# Designing a minibinder against a DUF3077 protein

A histidine, able both to pack and to hydrogen-bond, stands among leucines and valines on a largely helical surface. This surface belongs to the target, a DUF3077 domain-containing protein from *Halopseudomonas xinjiangensis*, and the binder is a 69-residue miniprotein. Every structure and binding outcome here is computed rather than measured.

Target sequence: MNAIVQGLAPTSIKTDEGTAFCNTGWVEKQQRLFTVNVGVDITDALQTASDMLDTALTPVNAAGMGEPLVDNNAWLVHHTLESAKAVVDAVHQALKERGINA

Starting binder: SDAIKKIRELKDELEKNSKNPELAKKVGDFVDSAIKALEESEKTGDEDEEVIKILVKIAITLLKAAIKN

Predicted starting complex, target first:
Amino acid sequence: MNAIVQGLAPTSIKTDEGTAFCNTGWVEKQQRLFTVNVGVDITDALQTASDMLDTALTPVNAAGMGEPLVDNNAWLVHHTLESAKAVVDAVHQALKERGINA
Amino acid sequence: SDAIKKIRELKDELEKNSKNPELAKKVGDFVDSAIKALEESEKTGDEDEEVIKILVKIAITLLKAAIKN
Repeated sequence: MNAIVQGLAPTSIKTDEGTAFCNTGWVEKQQRLFTVNVGVDITDALQTASDMLDTALTPVNAAGMGEPLVDNNAWLVHHTLESAKAVVDAVHQALKERGINA
Repeated sequence: SDAIKKIRELKDELEKNSKNPELAKKVGDFVDSAIKALEESEKTGDEDEEVIKILVKIAITLLKAAIKN
């Protein structure tokens, strides 16, 4: 059995505490609903973000072909993009922290 | 890297040609985050090819969709 090299098993790089996102309530409150959890494998997190974006691009592409993107679908696309960006930011921070450990 | 250079060129094209500046800004902000993560991945020397591949795919796909629509 030669499962010695699980070379893409990056068990050593996990998300660190992320920045909160998804503003709620009125602007001056600066309340935010979500953050990316600590301790998530960065490859798994990025794969999920990629899948979310692929799904959200379906209604965006349909709008380019003549199906109108109405308010609710526009907000869904916006929220998906914001969530995916939060994942990428958490990954970026995790990569920076790895470099400090060197 | 060649991928980061292509991503920056597409970002510039989006900013110059966008009919929806709010969307262009949000896509641009996401792309900036992706570039930072790509630069860190290359700098740390960790051969996480899957991380790089996913980030490049996401950035280019999103930019092309935003430019087209």

Substitutions are always in the binder. Each mutant is made from, and compared with, the working design, meaning the best one so far.

## Mutant 1

Problem: Do T44I and I58T confer improved recognition of the target?

Solution: Yes, predicted recognition improves greatly. At the end of binder helix 2, T44 only grazes target G99, while the greasier I44 lightly reaches L95 and R98 too. On helix 3, I58 packs against target S50, whereas the smaller T58 lies against L53. Binder S33 also gains target V88. Neither substitution can be credited alone, and both enter the working design.

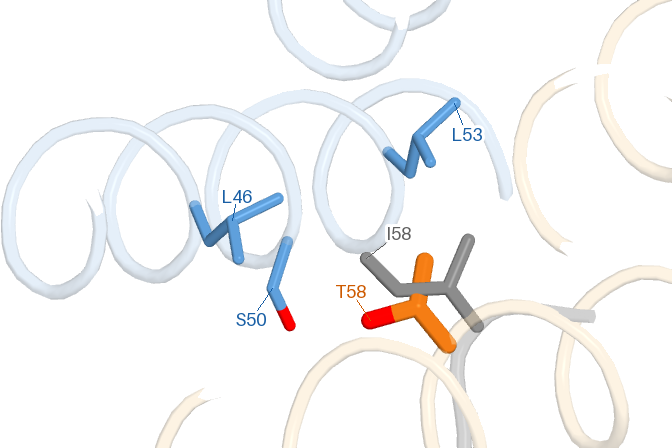
I58T near target L46, S50 and L53, with the old side chain gray, the new one orange and target residues blue. Each close-up shows one of several predicted models, with close polar atoms joined by dashes; the text goes by what most predictions agree on, which may be fewer bonds.

## Mutant 2

Problem: Would F30V and K36Y make the binder worse or better at binding?

Solution: Much worse, by prediction. The ring of F30, on helix 2, lies against target L53, A84, K85 and V88. The short V30 reaches only L81, which binder L62 no longer touches. Y36 meets target H92 just as K36 does. Losing the ring is the likelier cause, though it is not isolated here. Neither substitution is kept.

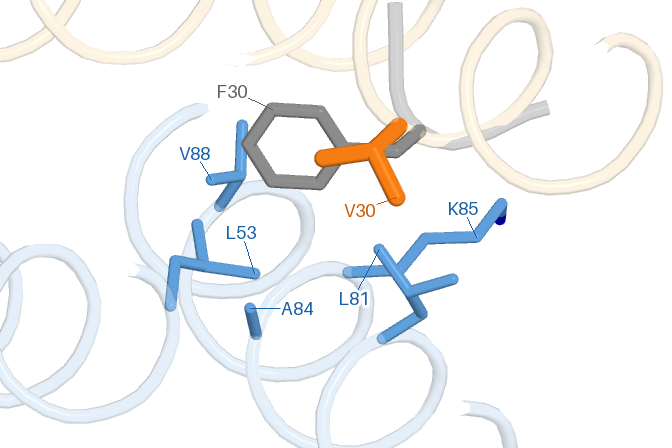
F30V beside target L53, L81, A84, K85 and V88.

## Mutant 3

Problem: Is F30M harmful or helpful to the complex?

Solution: It is predicted to be very harmful. The mutant has no reliable placement on the target, so its contacts cannot be read. Methionine is hydrophobic but flexible, which suggests that the patch around target L53 and V88 needs a broad, rigid ring as well as nonpolar character. F30 stays.

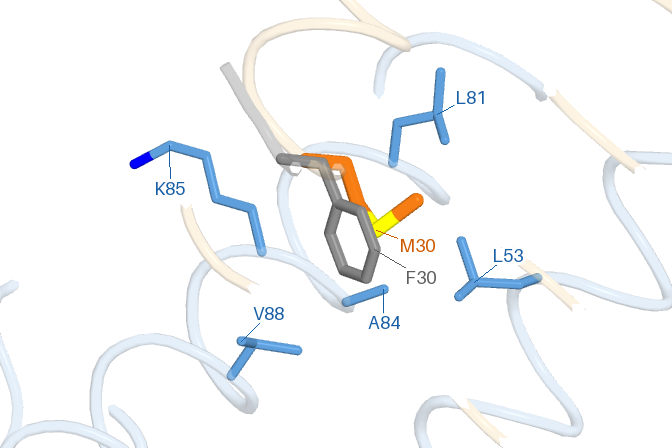
F30M with target L53, L81, A84, K85 and V88.

## Mutant 4

Problem: Could A37P and E40F weaken the interaction?

Solution: Yes, they are expected to weaken it severely. In the working design, A37 sits against target H92, and E40 lies along H92, L95 and K96. The mutant gives no trustworthy complex. Proline may disrupt helix 2, and phenylalanine removes a negative charge near a target lysine, so either could be responsible. Both are dropped.

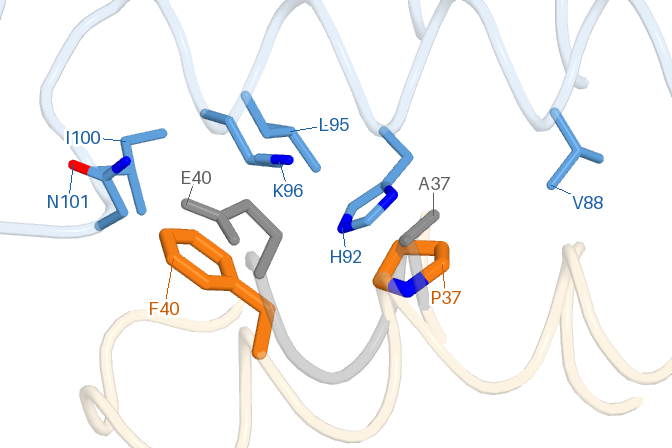
E40F and A37P near target V88, H92, L95 and K96.

## Mutant 5

Problem: Does K36Q improve recognition of the target?

Solution: No; predicted recognition is about the same. Glutamine packs against target H92 as lysine does, so this helix 2 contact seems not to need a positive charge. The working design keeps K36.

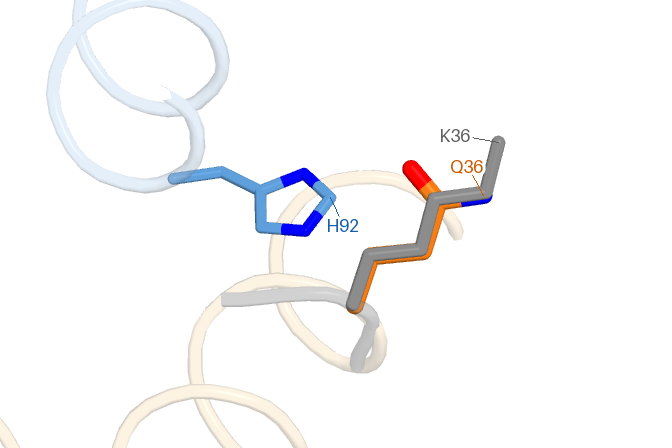
K36Q next to target H92.

## Mutant 6

Problem: Hypothetically, would F30R and E40D make binding worse or better?

Solution: Far worse in the prediction, which settles on no dependable arrangement. Arginine would bring a positive charge to the largely nonpolar patch that F30 covers, close to target K85. Aspartate keeps the charge of E40 but has less reach toward target L95 and K96. Their effects cannot be separated, and neither is retained.

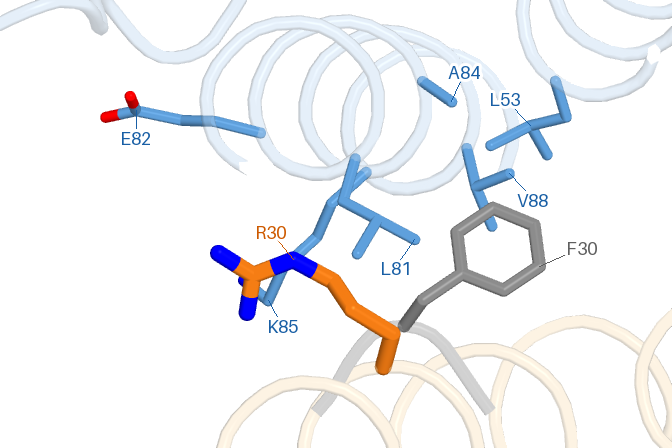
F30R, overlaid on the earlier design's pose, near target L53, A84, K85 and V88.

## Mutant 7

Problem: Is D46Y harmful or helpful to the complex?

Solution: Helpful, according to the prediction. Binder D46, in the loop between helices 2 and 3, merely brushes target R98. Y46 instead packs against target I13, I42 and L95, and binder I44 settles more firmly onto L95, R98 and G99. The ring probably buries a hydrophobic patch that aspartate leaves unused. Y46 joins the working design.

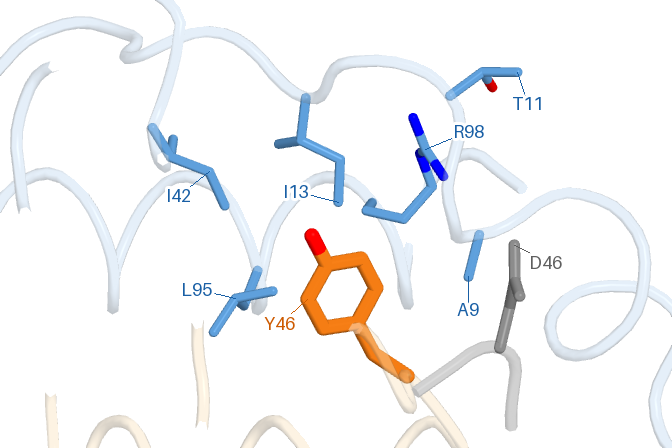
D46Y among target I13, I42, L95 and R98.

## Mutant 8

Problem: Could A37I and T61A weaken the interaction?

Solution: Yes, a large weakening is predicted. Where A37 touches target H92, I37 also reaches V88 and V91. On helix 3, A61 skims target L57 as T61 does. Binder T58 gains a hydrogen bond to target S50, but binder V27 loses target L81 and binder L55 loses target V88. The bulkier isoleucine may wedge the surfaces apart. Both substitutions are discarded.

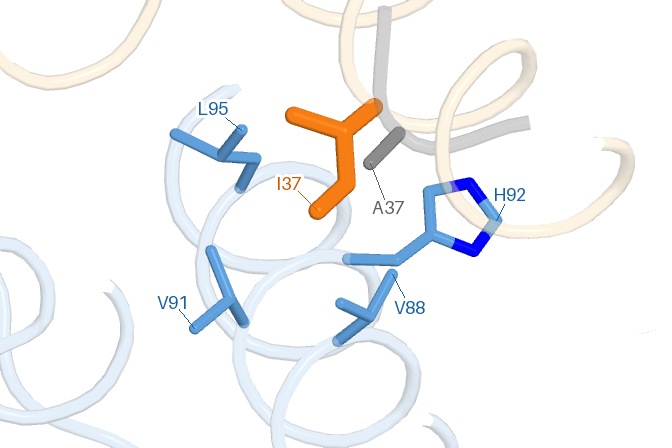
A37I facing target V88, V91, H92 and L95.

## Mutant 9

Problem: Does A37I alone confer improved recognition?

Solution: No, predicted recognition worsens sharply, and this time the binder's position is uncertain. Isoleucine therefore suffices for a large loss without T61A. Space beside target H92 appears limited, and the extra contacts in the previous mutant may reflect crowding. A37 remains.

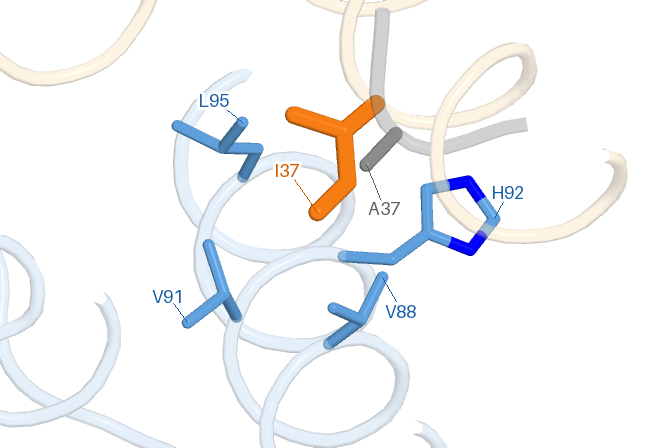
A37I alone, with target V88, V91, H92 and L95.

## Mutant 10

Problem: Would K36Y and A37H make the binder worse or better at binding?

Solution: Much worse, as modelled. K36 and A37 both rest against target H92, and with rings in their places no convincing complex emerges. Histidine at 37 plausibly overfills the space, as isoleucine seems to, although Y36 may contribute. The working design is unchanged.

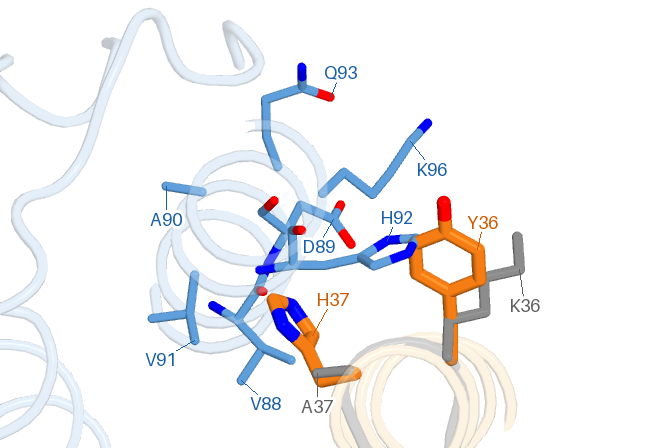
A37H and K36Y, overlaid on the earlier design's pose, around target V88, D89, H92 and K96.

## Mutant 11

Problem: Are F30A and G45N harmful or helpful to the complex?

Solution: Very harmful, the prediction says. Of the target residues under the F30 ring, A30 retains only K85. Loop position 45 makes no lasting target contact as glycine or asparagine. A salt bridge appears between binder K57 and target D54, but binder L23 loses target V60, and T58 loses target S50 and L53. The vacated ring site is the probable cause, though replacing glycine could also strain the loop. Neither is kept.

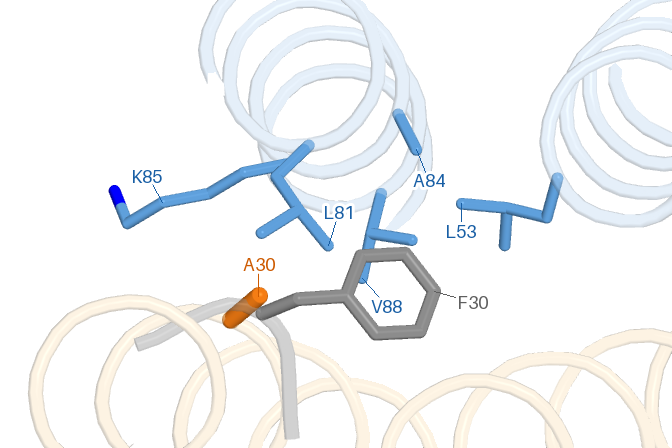
F30A opposite target L53, L81, A84, K85 and V88.

## Mutant 12

Problem: Could I44S and L62I weaken the interaction?

Solution: Yes, they are expected to weaken it greatly. I44 covers target L95, R98 and G99, while the small, polar S44 only grazes G99. On helix 3, L62 packs against target L53 and L81, while I62, branching nearer the backbone, just brushes L57 and L81. Binder T61 gains target L57, and T58 loses target S50. Both substitutions thin the hydrophobic packing, so either may be costly, and both are dropped.

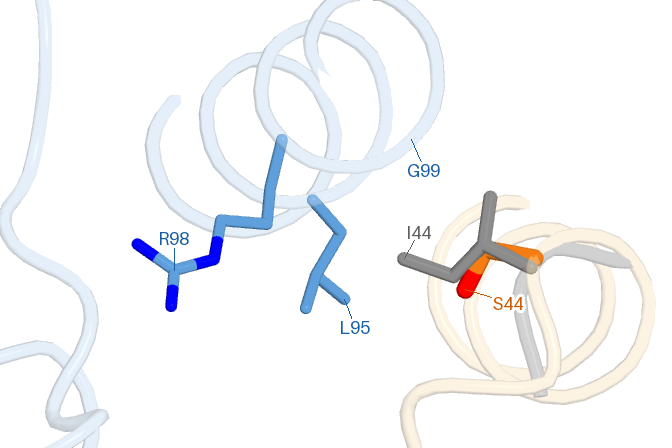
I44S near target L95, R98 and G99.

## Mutant 13

Problem: Do K26E and K68G confer improved recognition of the target?

Solution: Yes, predicted recognition improves. On helix 2, E26 packs against and hydrogen-bonds to target H78 as K26 does, and adds L81. A carboxylate may suit that histidine better than an amine. Near the binder's C-terminus, K68 brushes target G64, and G68 lightly touches N61 and M65 as well.

Along helix 3, T58 trades its packing against target S50 and L53 for a hydrogen bond to S50, T61 gains target L57, and L62 exchanges target L53 for V60. The credit cannot be divided, and both substitutions enter the working design.

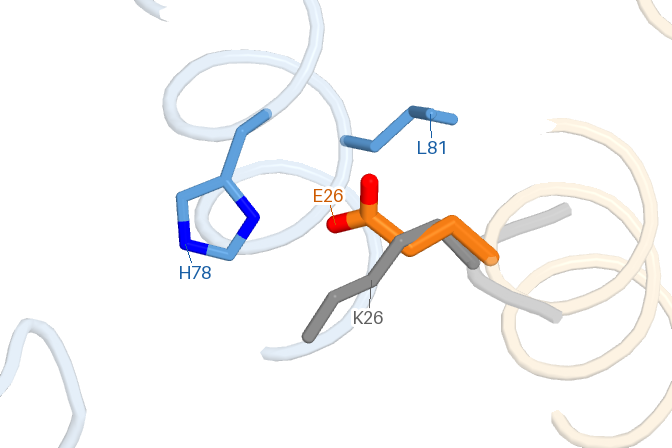
K26E beside target H78 and L81.

## Mutant 14

Problem: Hypothetically, would K19S and D48L make binding worse or better?

Solution: Worse, by prediction. Both lie in binder loops. K19 rests against target G66, a contact the shorter S19 lacks. D48 only skims target T43, whereas L48 packs against target L46 and L95. Binder S41 gains target L95 and L55 gains target A49 and S50, but binder L23, D29 and I44 lose target V60, K85 and L95, respectively. The new packing seems to displace useful contacts. Neither substitution stays.

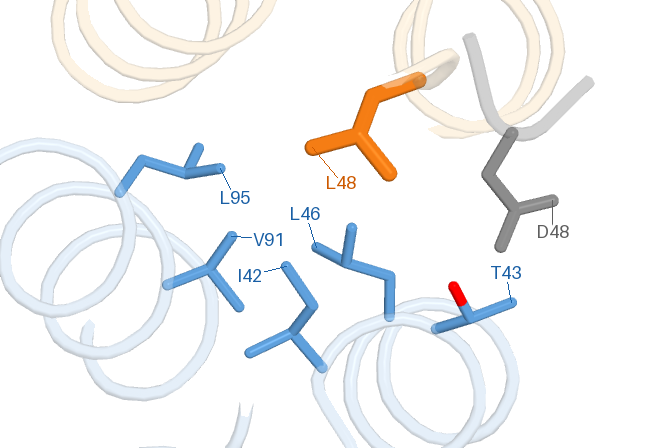
D48L near target I42, T43, L46 and L95, with the old binder overlaid on the new pose.

## Mutant 15

Problem: Are I54N and A66V harmful or helpful to the complex?

Solution: They are predicted to be harmful. On helix 3, I54 lies against target L46 and Q47, while the polar N54 holds no steady contact. V66 packs against target V60, which A66 only grazes. Binder Y46 and D48 pick up target T43, and I52 gains target L46, but D29, S33 and I44 lose target K85, V88 and G99, respectively. Losing the isoleucine plausibly outweighs the gains. Both are set aside.

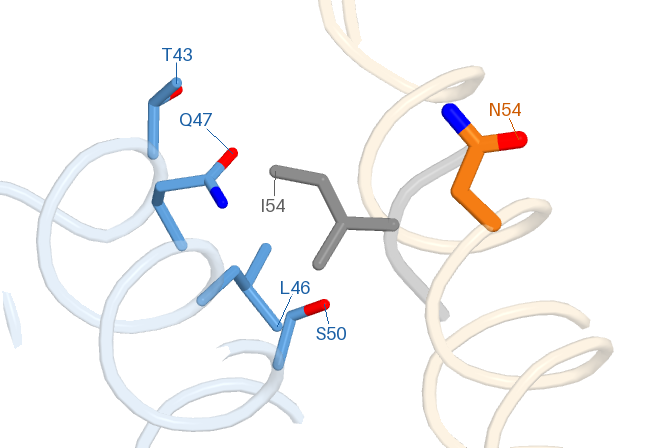
I54N alongside target T43, L46, Q47 and S50.

## Mutant 16

Problem: Could E26D and A37V weaken the interaction?

Solution: Unlikely; it is predicted to stay similar. D26 preserves the hydrogen bond to target H78 and the packing against H78 and L81. V37 extends from target H92 to V88 and V91. Binder L23 gains target L69, while S33 loses target K85 and L62 loses target V60. Valine, smaller than isoleucine, may just fit, at least alongside D26. The working design keeps E26 and A37.

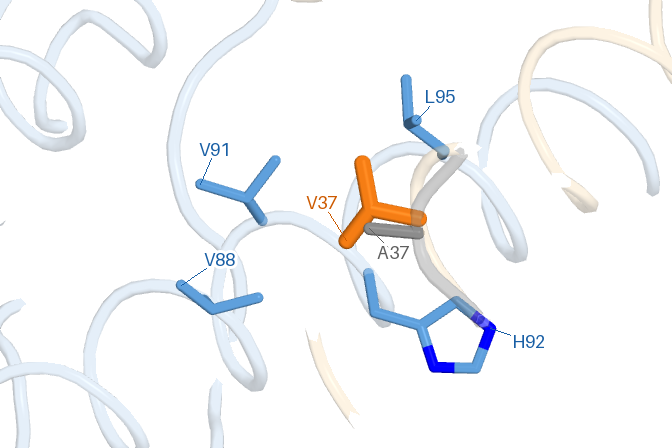
A37V against target V88, V91, H92 and L95.

## Mutant 17

Problem: Do F30Q and T61I improve recognition of the target?

Solution: No, predicted recognition falls steeply, and no credible bound arrangement is found. Glutamine puts a polar amide where F30 covers target L53, A84, K85 and V88, while isoleucine adds bulk where T61 meets target L57. The other replacements of F30 point to the lost ring, but T61I is untested alone. Neither is carried forward.

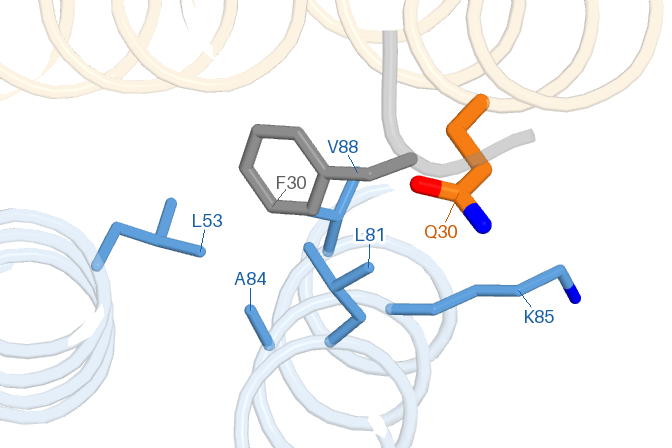
F30Q by target L53, L81, A84, K85 and V88.

## Mutant 18

Problem: Would A34E and D48Y make the binder worse or better at binding?

Solution: Far worse in the prediction, with no reliable complex to inspect. A34, on helix 2, lightly touches target V88, and loop residue D48 lightly touches target T43. Glutamate might force a charge against the valine, or tyrosine might crowd the region near binder Y46, but the contacts cannot decide this. Both are discarded.

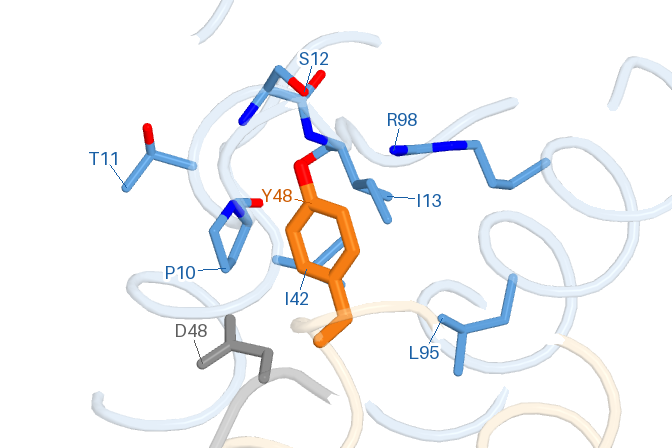
D48Y, overlaid on the earlier design's pose, near target I13, I42, L95 and R98.

## Mutant 19

Problem: Is A66T harmful or helpful to the complex?

Solution: Neither; it is predicted to be roughly neutral. Threonine, like alanine, only skims target V60 and G64 from the end of helix 3. Binder L62 loses target V60 and A65 loses target N61, with little apparent cost. This edge of the interface seems tolerant, and A66 stays.

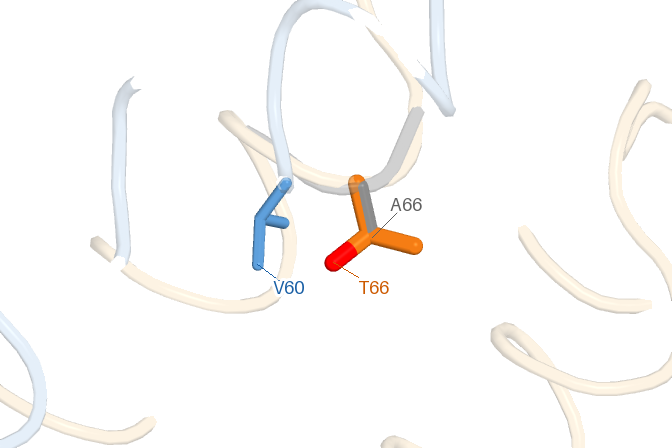
A66T close to target V60.

## What the target wants from a binder

The best design is mutant 13, which carries K26E, T44I, D46Y, I58T and K68G. Its modelled interface is confident, and it is predicted to bind far better than the starting binder.

Final binder: SDAIKKIRELKDELEKNSKNPELAKEVGDFVDSAIKALEESEKIGYEDEEVIKILVKTAITLLKAAIGN

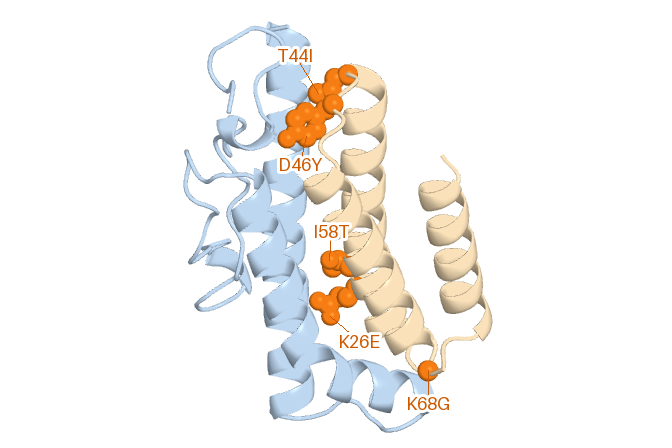
The final complex, with the target pale blue, the binder pale orange and side chains that differ from the start as orange spheres.

On helix 2, the predictions favor phenylalanine at binder position 30, covering target L53, A84, K85 and V88. They favor a small residue at 37, against target H92, with lysine or glutamine at 36. An acidic residue at 26 suits target H78, while S33 hydrogen-bonds to target D89 and E40 lies along target H92, L95 and K96.

Around target L95, they favor hydrophobic cover from binder I44 and Y46, the tyrosine also reaching target I13 and I42. On helix 3, the favored design sets nonpolar V51, I54 and L55 against target L46, and L62 against target V60 and L81, with T58 hydrogen-bonding to target S50.

The predictions argue against replacing F30, even with methionine, and against isoleucine at 37. Proline or histidine at 37, glutamate at 34, small polar residues at 44 or 54, and bulky residues at 48 are also disfavored, though only on the evidence of paired substitutions. New contacts appear to help most when they cover unused hydrophobic surface and leave the existing packing in place.